The target is a peptidoglycan-binding protein from Mycobacteriaceae.

Target sequence: MGNDDWADQVAKQIEEHVKKNFPEGVSVPTDGSEDEAVRAVQKQFEDRGFGCPDATARDIVRRARGNSE

Starting minibinder sequence: SAVIIPPAMIELLYLVRMALAIKKLGRKKAAKKLRKYIAKRAKKLGVSKKELEDFKDLIKKEAKEFEKMSKKEVRKYIKEVFGGVLKNL

A model of the two together, with the target as the first chain:
Amino acid sequence: MGNDDWADQVAKQIEEHVKKNFPEGVSVPTDGSEDEAVRAVQKQFEDRGFGCPDATARDIVRRARGNSE
Amino acid sequence: SAVIIPPAMIELLYLVRMALAIKKLGRKKAAKKLRKYIAKRAKKLGVSKKELEDFKDLIKKEAKEFEKMSKKEVRKYIKEVFGGVLKNL
Repeated sequence: MGNDDWADQVAKQIEEHVKKNFPEGVSVPTDGSEDEAVRAVQKQFEDRGFGCPDATARDIVRRARGNSE
Repeated sequence: SAVIIPPAMIELLYLVRMALAIKKLGRKKAAKKLRKYIAKRAKKLGVSKKELEDFKDLIKKEAKEFEKMSKKEVRKYIKEVFGGVLKNL
């Protein structure tokens, strides 16, 4: 019973969950209010089984609007 | 108008969050192993230097937040964020 096996299992579960539930990824609005984009991002994650805290969603939105375009 | 976060970047994001959380819980070796998965995945996907630096900056902010949390709060975070994904947390 190795603790390293746990890390492998967790990584595989996350990979499989993303492949099954986010095949198109997550859409981050680049127009409109920041607050609306945060809610839209959170809703996509939460509807598909991942929690997404407010601060993290806001950072995702801000980077997409400045870094991913 | 929208930017798509591809599935692999979502995977990396949540792997990083788990690595930060379990590091706070004292699982340093497991956290290091997850970081190795993240680096390997990022290399495989051809993530640009700029994308990687932006991702690292996000991770640094999240790491600071985890340092403020108690271990009890971190366990709650894991259940809330990963509870729909991991079958035996």

All structures here are computer models, and every effect on binding is predicted from them rather than measured.

## Mutant 1: Y14M/R27W

Binder Tyr14, in helix 1, lies against target Phe45 and Phe50 and hydrogen-bonds to the Gly51 backbone. The binder's loop residue Arg27 rests on target Trp6. Predicted affinity is essentially unchanged, and the starting design remains the incumbent. The methionine keeps only target Phe50, while the tryptophan still covers target Trp6. The tyrosine's hydrogen bond may be dispensable, unless the edits offset each other.

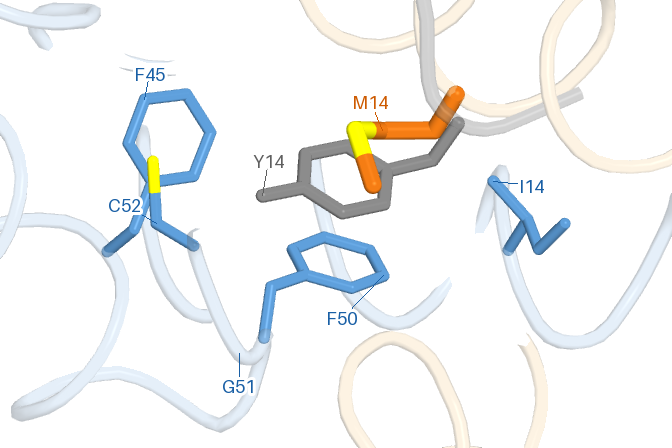
Y14M near target Phe45, Phe50 and Gly51, with the old side chain in gray, the new one in orange and target residues in blue. In every panel, a dashed line is a polar contact in that particular model; the text counts only contacts that most of the models share.

## Mutant 2: E11D/R27K/L34K

Binder Glu11 touches target Val18 and the like-charged Glu15. Binder Arg27 meets target Trp6, and Leu34, in helix 2, contacts target Ala7 and Ala11. The predicted effect is negative, and the edits are dropped. The aspartate retains target Val18, Lys27 only grazes target Trp6, and Lys34 trades its packing for a hydrogen bond to the target's Ala7 backbone. Binder Ala30 and Lys33 also lose contacts nearby, suggesting a looser hold on this largely nonpolar patch.

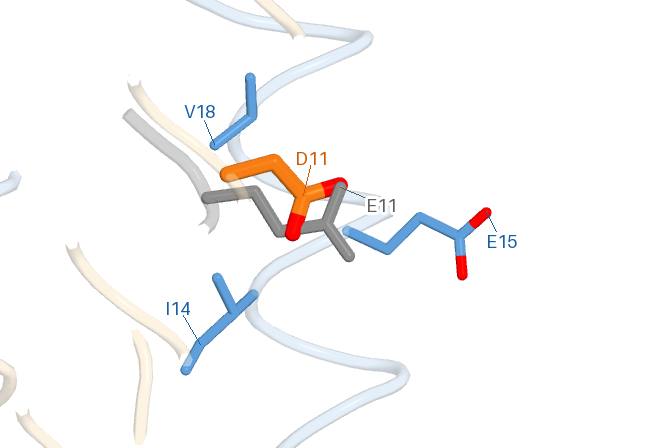
E11D beside target Ile14, Glu15 and Val18.

## Mutant 3: P7A/I10G

In helix 1, binder Pro7 sits against target Pro23 and Gly25, and binder Ile10 nestles among target Val18, Phe22, Gly25, Val26 and Phe45. Predicted affinity falls sharply, so the incumbent stands. The alanine touches target Phe22, but the glycine makes no lasting contact. An emptied hydrophobic pocket is the likely cause, although replacing the proline and putting flexible glycine in a helix may also contribute.

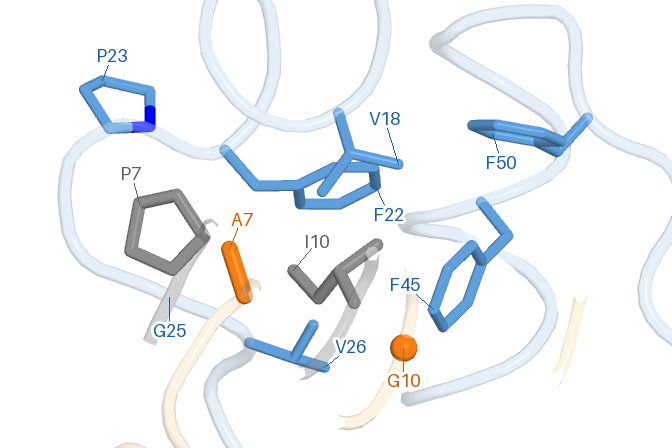
I10G and P7A with target Val18, Phe22, Pro23, Val26 and Phe45.

## Mutant 4: I4H/G84S

Binder Ile4, in the N-terminal strand, contacts target Ser27. Gly84, in the binder's C-terminal loop, brushes target His17 and Gly49. Predicted affinity holds level, and neither edit is kept. The histidine hydrogen-bonds to the target's Glu24 backbone and touches Gly25, while the serine settles against target Gly49. Both sites appear to accept a polar residue.

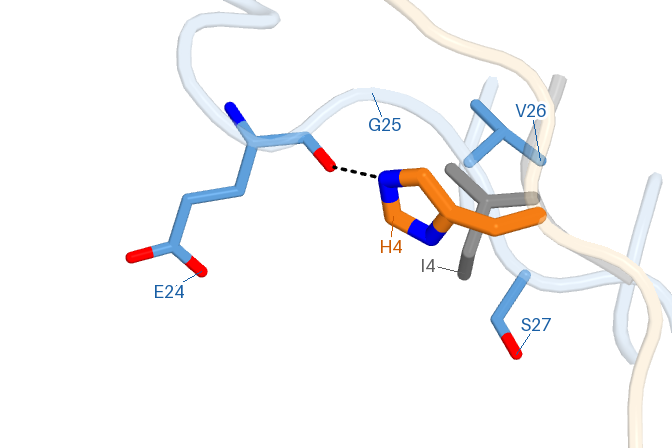
I4H alongside target Glu24, Gly25, Val26 and Ser27.

## Mutant 5: Y14L/D57E

Binder Tyr14 engages target Phe45, Phe50 and Gly51, whereas binder Asp57, in helix 3, has no stable partner. Predicted affinity is lower, and the mutant is set aside. The leucine contacts target Ile14 and Phe50, and the glutamate remains unengaged. Methionine gave up the same tyrosine contacts without penalty in mutant 1, so their loss alone does not explain the result.

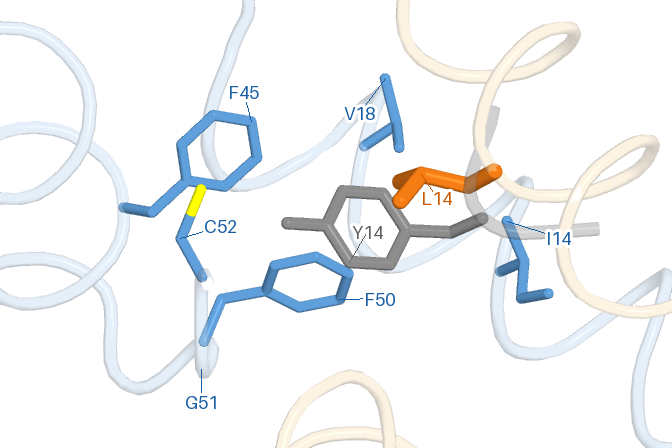
Y14L among target Ile14, Phe45, Phe50 and Gly51.

## Mutant 6: I4V/L34I

These edits exchange similar aliphatic residues at binder Ile4, which touches target Ser27, and binder Leu34, which touches target Ala7 and Ala11. The predicted effect is neutral, leaving the incumbent in place. Both new side chains make only glancing contact, suggesting that close packing at these positions adds little.

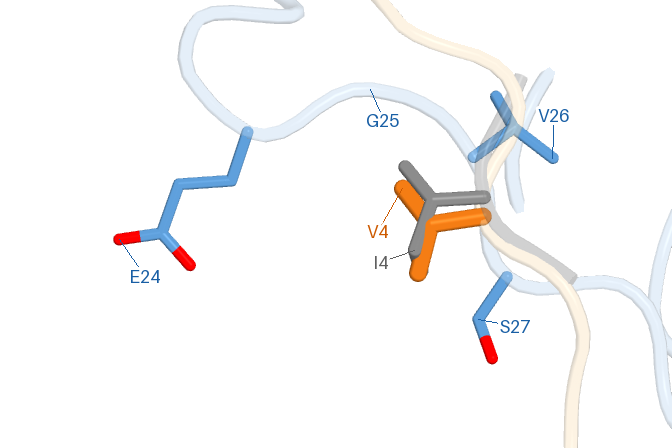
I4V next to target Glu24, Val26 and Ser27.

## Mutant 7: Y14I/L58W/L86Y

Binder Tyr14 lies on target Phe45 and Phe50, binder Leu58 in helix 3 on target Asp59, and binder Leu86 in the C-terminal loop on target Val10 and Gln13. Predicted affinity falls, and none of the edits is retained. The isoleucine meets target Ile14 and Phe50, and the tryptophan hydrogen-bonds to target Asp59. The new tyrosine hydrogen-bonds to target Trp6 and keeps Val10, but leaves Gln13. The added bonds may not repay the altered packing, though no single edit can be blamed.

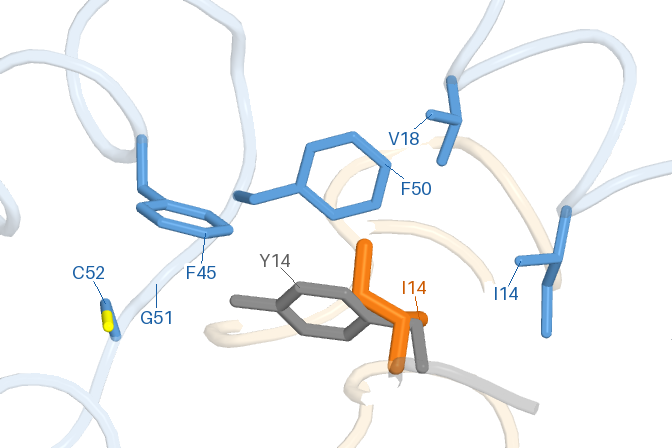
Y14I with target Ile14, Phe45, Phe50 and Gly51.

## Mutant 8: K50G/V81A

Binder Lys50, in helix 3, makes no regular target contact. Binder Val81, in helix 4, rests on target Gly51 and Pro53 and shares a backbone hydrogen bond with that glycine. The predicted effect is negative, so the incumbent is unchanged. The alanine keeps only target Pro53, suggesting that side-chain bulk helps hold the backbones together. The new glycine, also out of contact, could unsettle helix 3, which loses interactions with target Thr56 and Asp59.

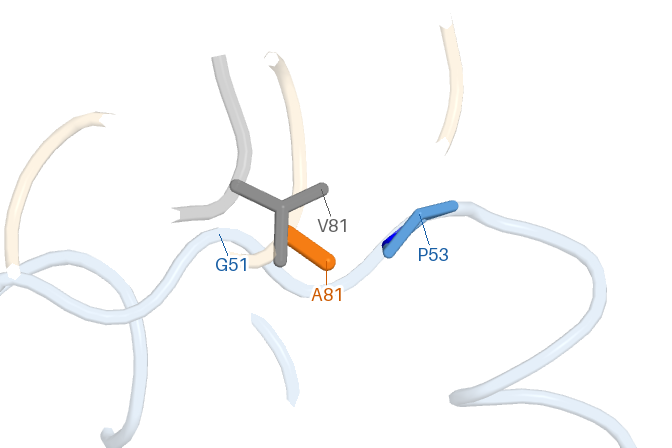
V81A opposite target Gly51 and Pro53.

## Mutant 9: V3M/Y14M

Binder Val3 pairs through its backbone with target Val28 and touches Thr30 and Ala64. Binder Tyr14 contacts target Phe45, Phe50 and Gly51. Predicted affinity barely moves, and the edits are not adopted. Met3 preserves the strand pairing and the contact with target Ala64, while Met14 again keeps target Phe50. This supports methionine as an acceptable substitute for the tyrosine.

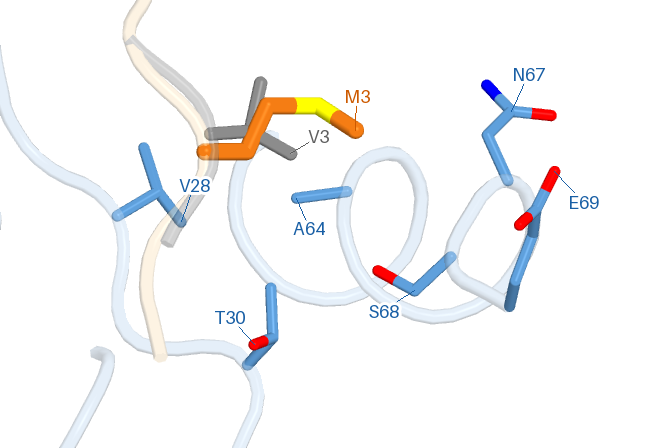
V3M near target Val28, Thr30 and Ala64.

## Mutant 10: S1D/I4W/P7W

Binder Ser1 hydrogen-bonds through its backbone to target Thr30. Binder Ile4 touches target Ser27, and binder Pro7 meets target Pro23 and Gly25. Predicted affinity is much lower, and the mutant is discarded. The aspartate keeps the backbone bonds, and Trp4 spreads along target Glu24 to Ser27. Trp7 points toward target Val18 and Lys19, away from the loop that proline touched. As in mutant 3, losing the proline may disturb the start of helix 1, but neither mutant isolates it.

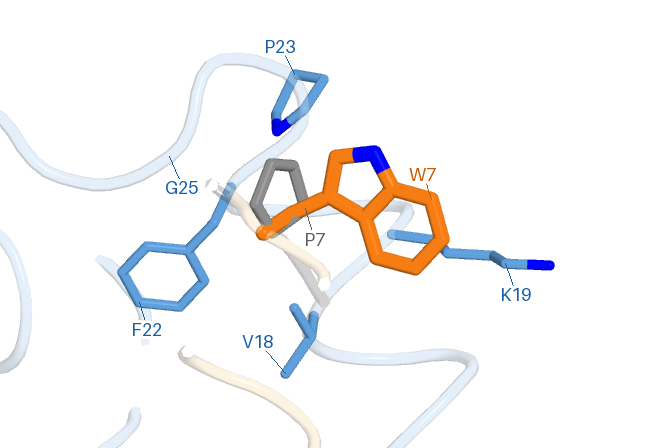
P7W with target Val18, Lys19, Pro23 and Gly25.

## Mutant 11: I5A/I10R/D54S

Binder Ile5 pairs with the target's Val26 backbone and contacts Val28 and Ile60. Binder Ile10 fills the pocket around target Val18, Phe22 and Phe45, and the backbone of binder Asp54 hydrogen-bonds to target Arg63. The predicted effect is strongly negative, and the incumbent stays. The modelled binding position is too uncertain for new contacts to be assigned. Plausibly, a charged arginine cannot settle in the nonpolar pocket, while alanine removes neighboring hydrophobic support.

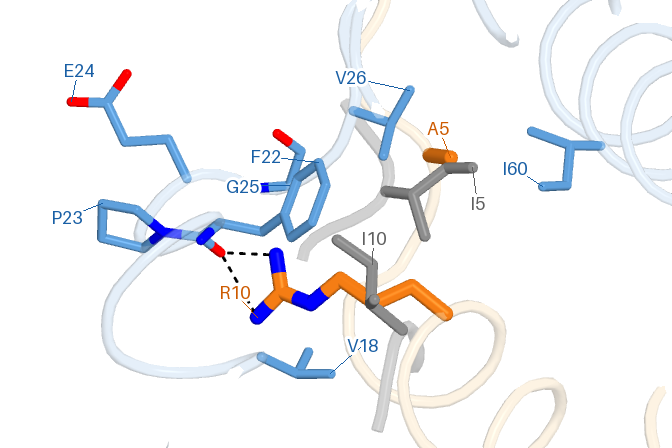
I10R and I5A with target Val18, Phe22, Val26 and Ile60.

## Mutant 12: V3A/V81I

Both binder valines make backbone hydrogen bonds: Val3 to target Val28, while touching Thr30 and Ala64, and Val81 to target Gly51, while touching it and Pro53. Predicted affinity stays about the same, and neither edit goes forward. The alanine sheds its packing but keeps the strand pairing, and the isoleucine reproduces the valine's contacts. Position 3 therefore seems to work mainly through its backbone.

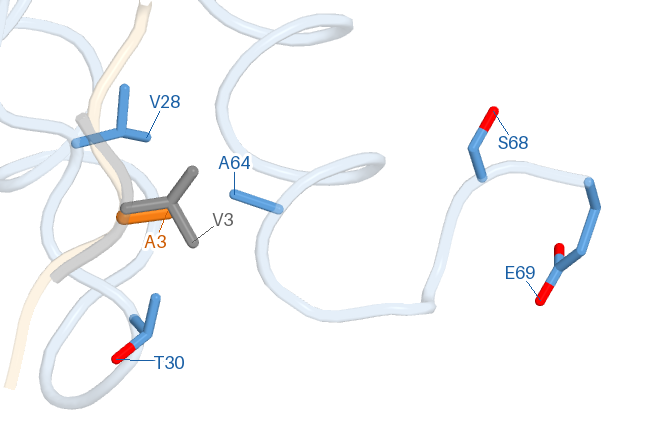
V3A beside target Val28, Thr30 and Ala64.

## Mutant 13: E62I/L86I

Binder Glu62, in helix 3, hydrogen-bonds to target Thr56, and binder Leu86 contacts target Val10 and Gln13. Predicted affinity rises, making this mutant the incumbent. Ile62 has no consistent partner, while Ile86 adds target Ile14 to the leucine's contacts. Target Asp59 now forms a salt bridge with binder Arg17 instead of Lys61. Fuller nonpolar packing and the removal of an acid near that aspartate could each help, and their shares cannot be separated.

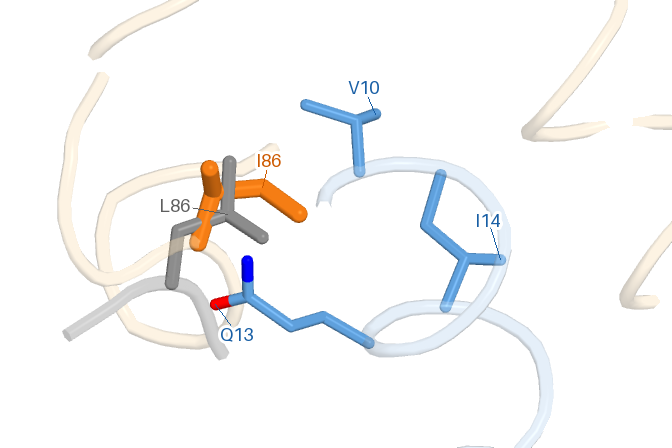
L86I against target Val10, Gln13 and Ile14.

## Mutant 14: Y14L/K33R/E80R

Binder Tyr14 contacts target Phe45, Phe50 and Gly51. Binder Lys33, in helix 2, touches target Asp4 and Ala7 and forms a salt bridge with Asp8. Binder Glu80, in helix 4, skims target Gly51 and Pro53. The predicted effect is negligible, so mutant 13 remains the incumbent. The leucine reaches target Ile14, Phe45 and Phe50, Arg33 keeps the salt bridge, and Arg80 gains one with target Glu46. Any benefit may be offset as binder Ile10 loses target Phe22 and Gly25.

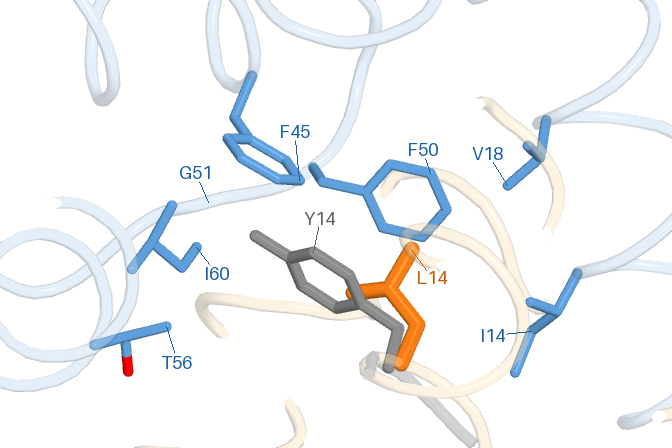
Y14L surrounded by target Ile14, Val18, Phe45 and Phe50.

## Mutant 15: E11A/R27M/E80R

Binder Glu11 touches target Val18 and sits close to the similarly charged Glu15. Binder Arg27 hydrogen-bonds to target Asn3 and rests on Trp6, while binder Glu80 has only faint contact with target Gly51 and Pro53. The predicted effect is positive, and all three edits join the incumbent. The alanine keeps target Val18, the methionine keeps target Trp6, and Arg80 again pairs with target Glu46. Binder Tyr37 now reaches target Glu15. Better charge matching with this acidic target is a reasonable explanation, although E80R brought no net gain with different partners in mutant 14.

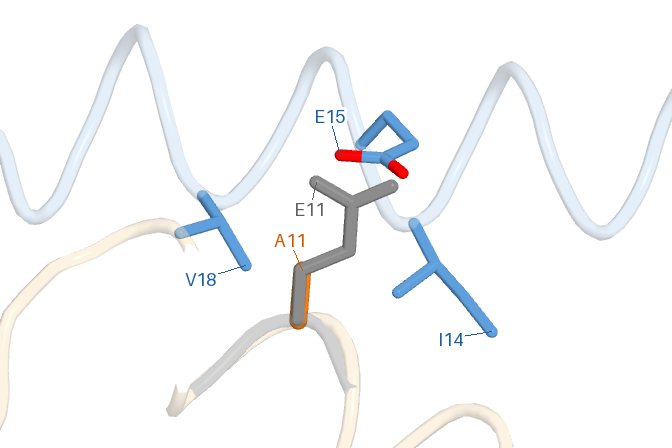
E11A facing target Ile14, Glu15 and Val18.

## Mutant 16: Y14L/K33R/L58F

Binder Tyr14 still meets target Phe45, Phe50 and Gly51, binder Lys33 engages target Asp4, Ala7 and Asp8, and binder Leu58 now leans on target Arg63. Predicted affinity shows no real change, and mutant 15 is retained. The leucine again contacts target Ile14 and both phenylalanines, the arginine preserves the salt bridge to target Asp8, and Phe58 spans target Asp59 and Arg63. The replacements appear to do much the same jobs as the originals.

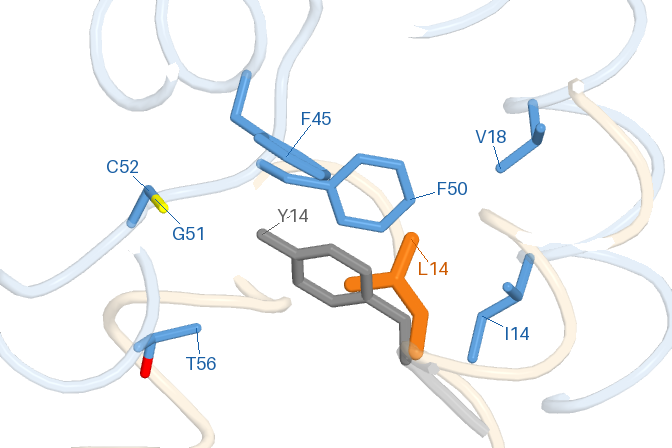
Y14L near target Ile14, Phe45, Phe50 and Gly51.

## Mutant 17: L15S/L58V

Binder Leu15, in helix 1, lies against target Ala11 and Ile14, and binder Leu58 against target Arg63. Predicted affinity is lower, and both edits are rejected. The small, polar serine scarcely reaches target Ile14, whereas the valine contacts target Asp59 and Arg63. Binder Leu34 and Tyr37 also lose packing. Lost hydrophobic cover at position 15 is the likelier cause, though it is not tested alone.

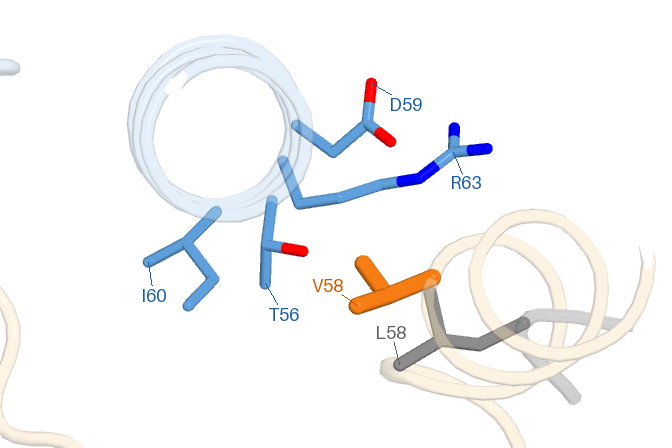
L58V with target Thr56, Asp59, Ile60 and Arg63.

## Mutant 18: R80L/V81F/V85Q

Binder Arg80 forms a salt bridge with target Glu46, and binder Val81 holds target Gly51 and Pro53. Binder Val85, in the C-terminal loop, sits among target Ile14, His17 and Phe50. Predicted affinity falls steeply, and the incumbent is kept. The leucine cannot form the salt bridge, while the phenylalanine retains the valine's contacts and adds target Cys52. The glutamine hydrogen-bonds to target His17 but leaves Ile14 and Phe50, and binder Arg17 loses its salt bridge to target Asp59. The combined loss of charge pairing and nonpolar packing probably outweighs the additions.

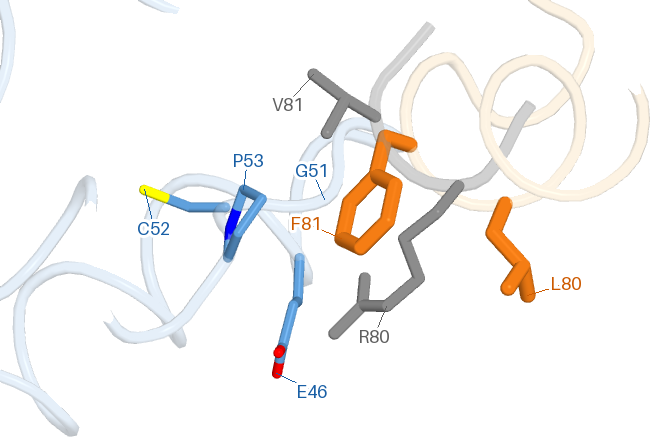
V81F and R80L beside target Glu46, Gly51, Cys52 and Pro53.

## The final design

The best design is mutant 15, which carries E11A/R27M/E62I/E80R/L86I relative to the start. Its predicted affinity is higher than that of the starting design, and its interface is modelled with confidence.

Final sequence: SAVIIPPAMIALLYLVRMALAIKKLGMKKAAKKLRKYIAKRAKKLGVSKKELEDFKDLIKKIAKEFEKMSKKEVRKYIKRVFGGVIKNL

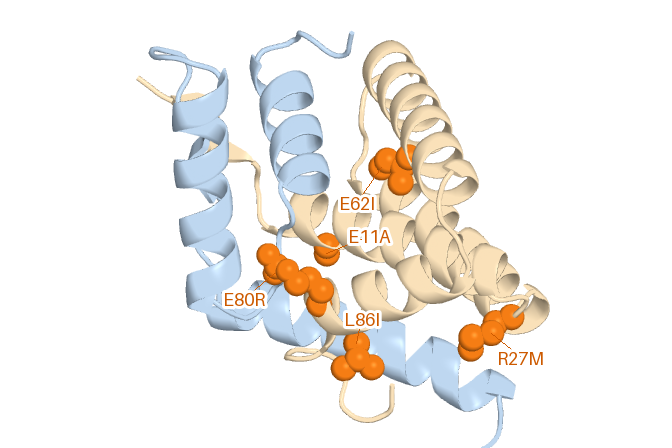
The final complex, with the target in pale blue, the binder in pale orange and side chains that differ from the start as orange spheres.

## What the target wants

The predictions favor a hydrophobic center, although every mutant combines edits and assignments to single positions remain inferences. Binder Ile10 fills the pocket at target Val18, Phe22, Val26 and Phe45, with Pro7 nearby. Binder Leu15, Phe82, Val85 and Ile86 surround target Ile14. Binder position 14 suits a sizable hydrophobic side chain against target Phe50: tyrosine and methionine serve, as does leucine in some combinations.

Backbone hydrogen bonds secure the edges. Binder Val3 and Ile5 pair with target Val28 and Val26, with side-chain latitude at binder positions 3 and 4. Valine or isoleucine at binder position 81 supports the bond to target Gly51.

Around this center, the predictions favor positive charge, with binder Arg17, Lys33, Arg41 and Arg80 meeting target Asp59, Asp8, Glu15 and Glu46, respectively. They also favor uncharged residues over glutamate at binder positions 11 and 62, and a side chain such as methionine at binder position 27 to cover target Trp6. They argue against glycine or arginine at binder position 10, replacing Pro7, shrinking Ile5 or Val81 to alanine, and putting polar residues at binder positions 15, 34 or 85.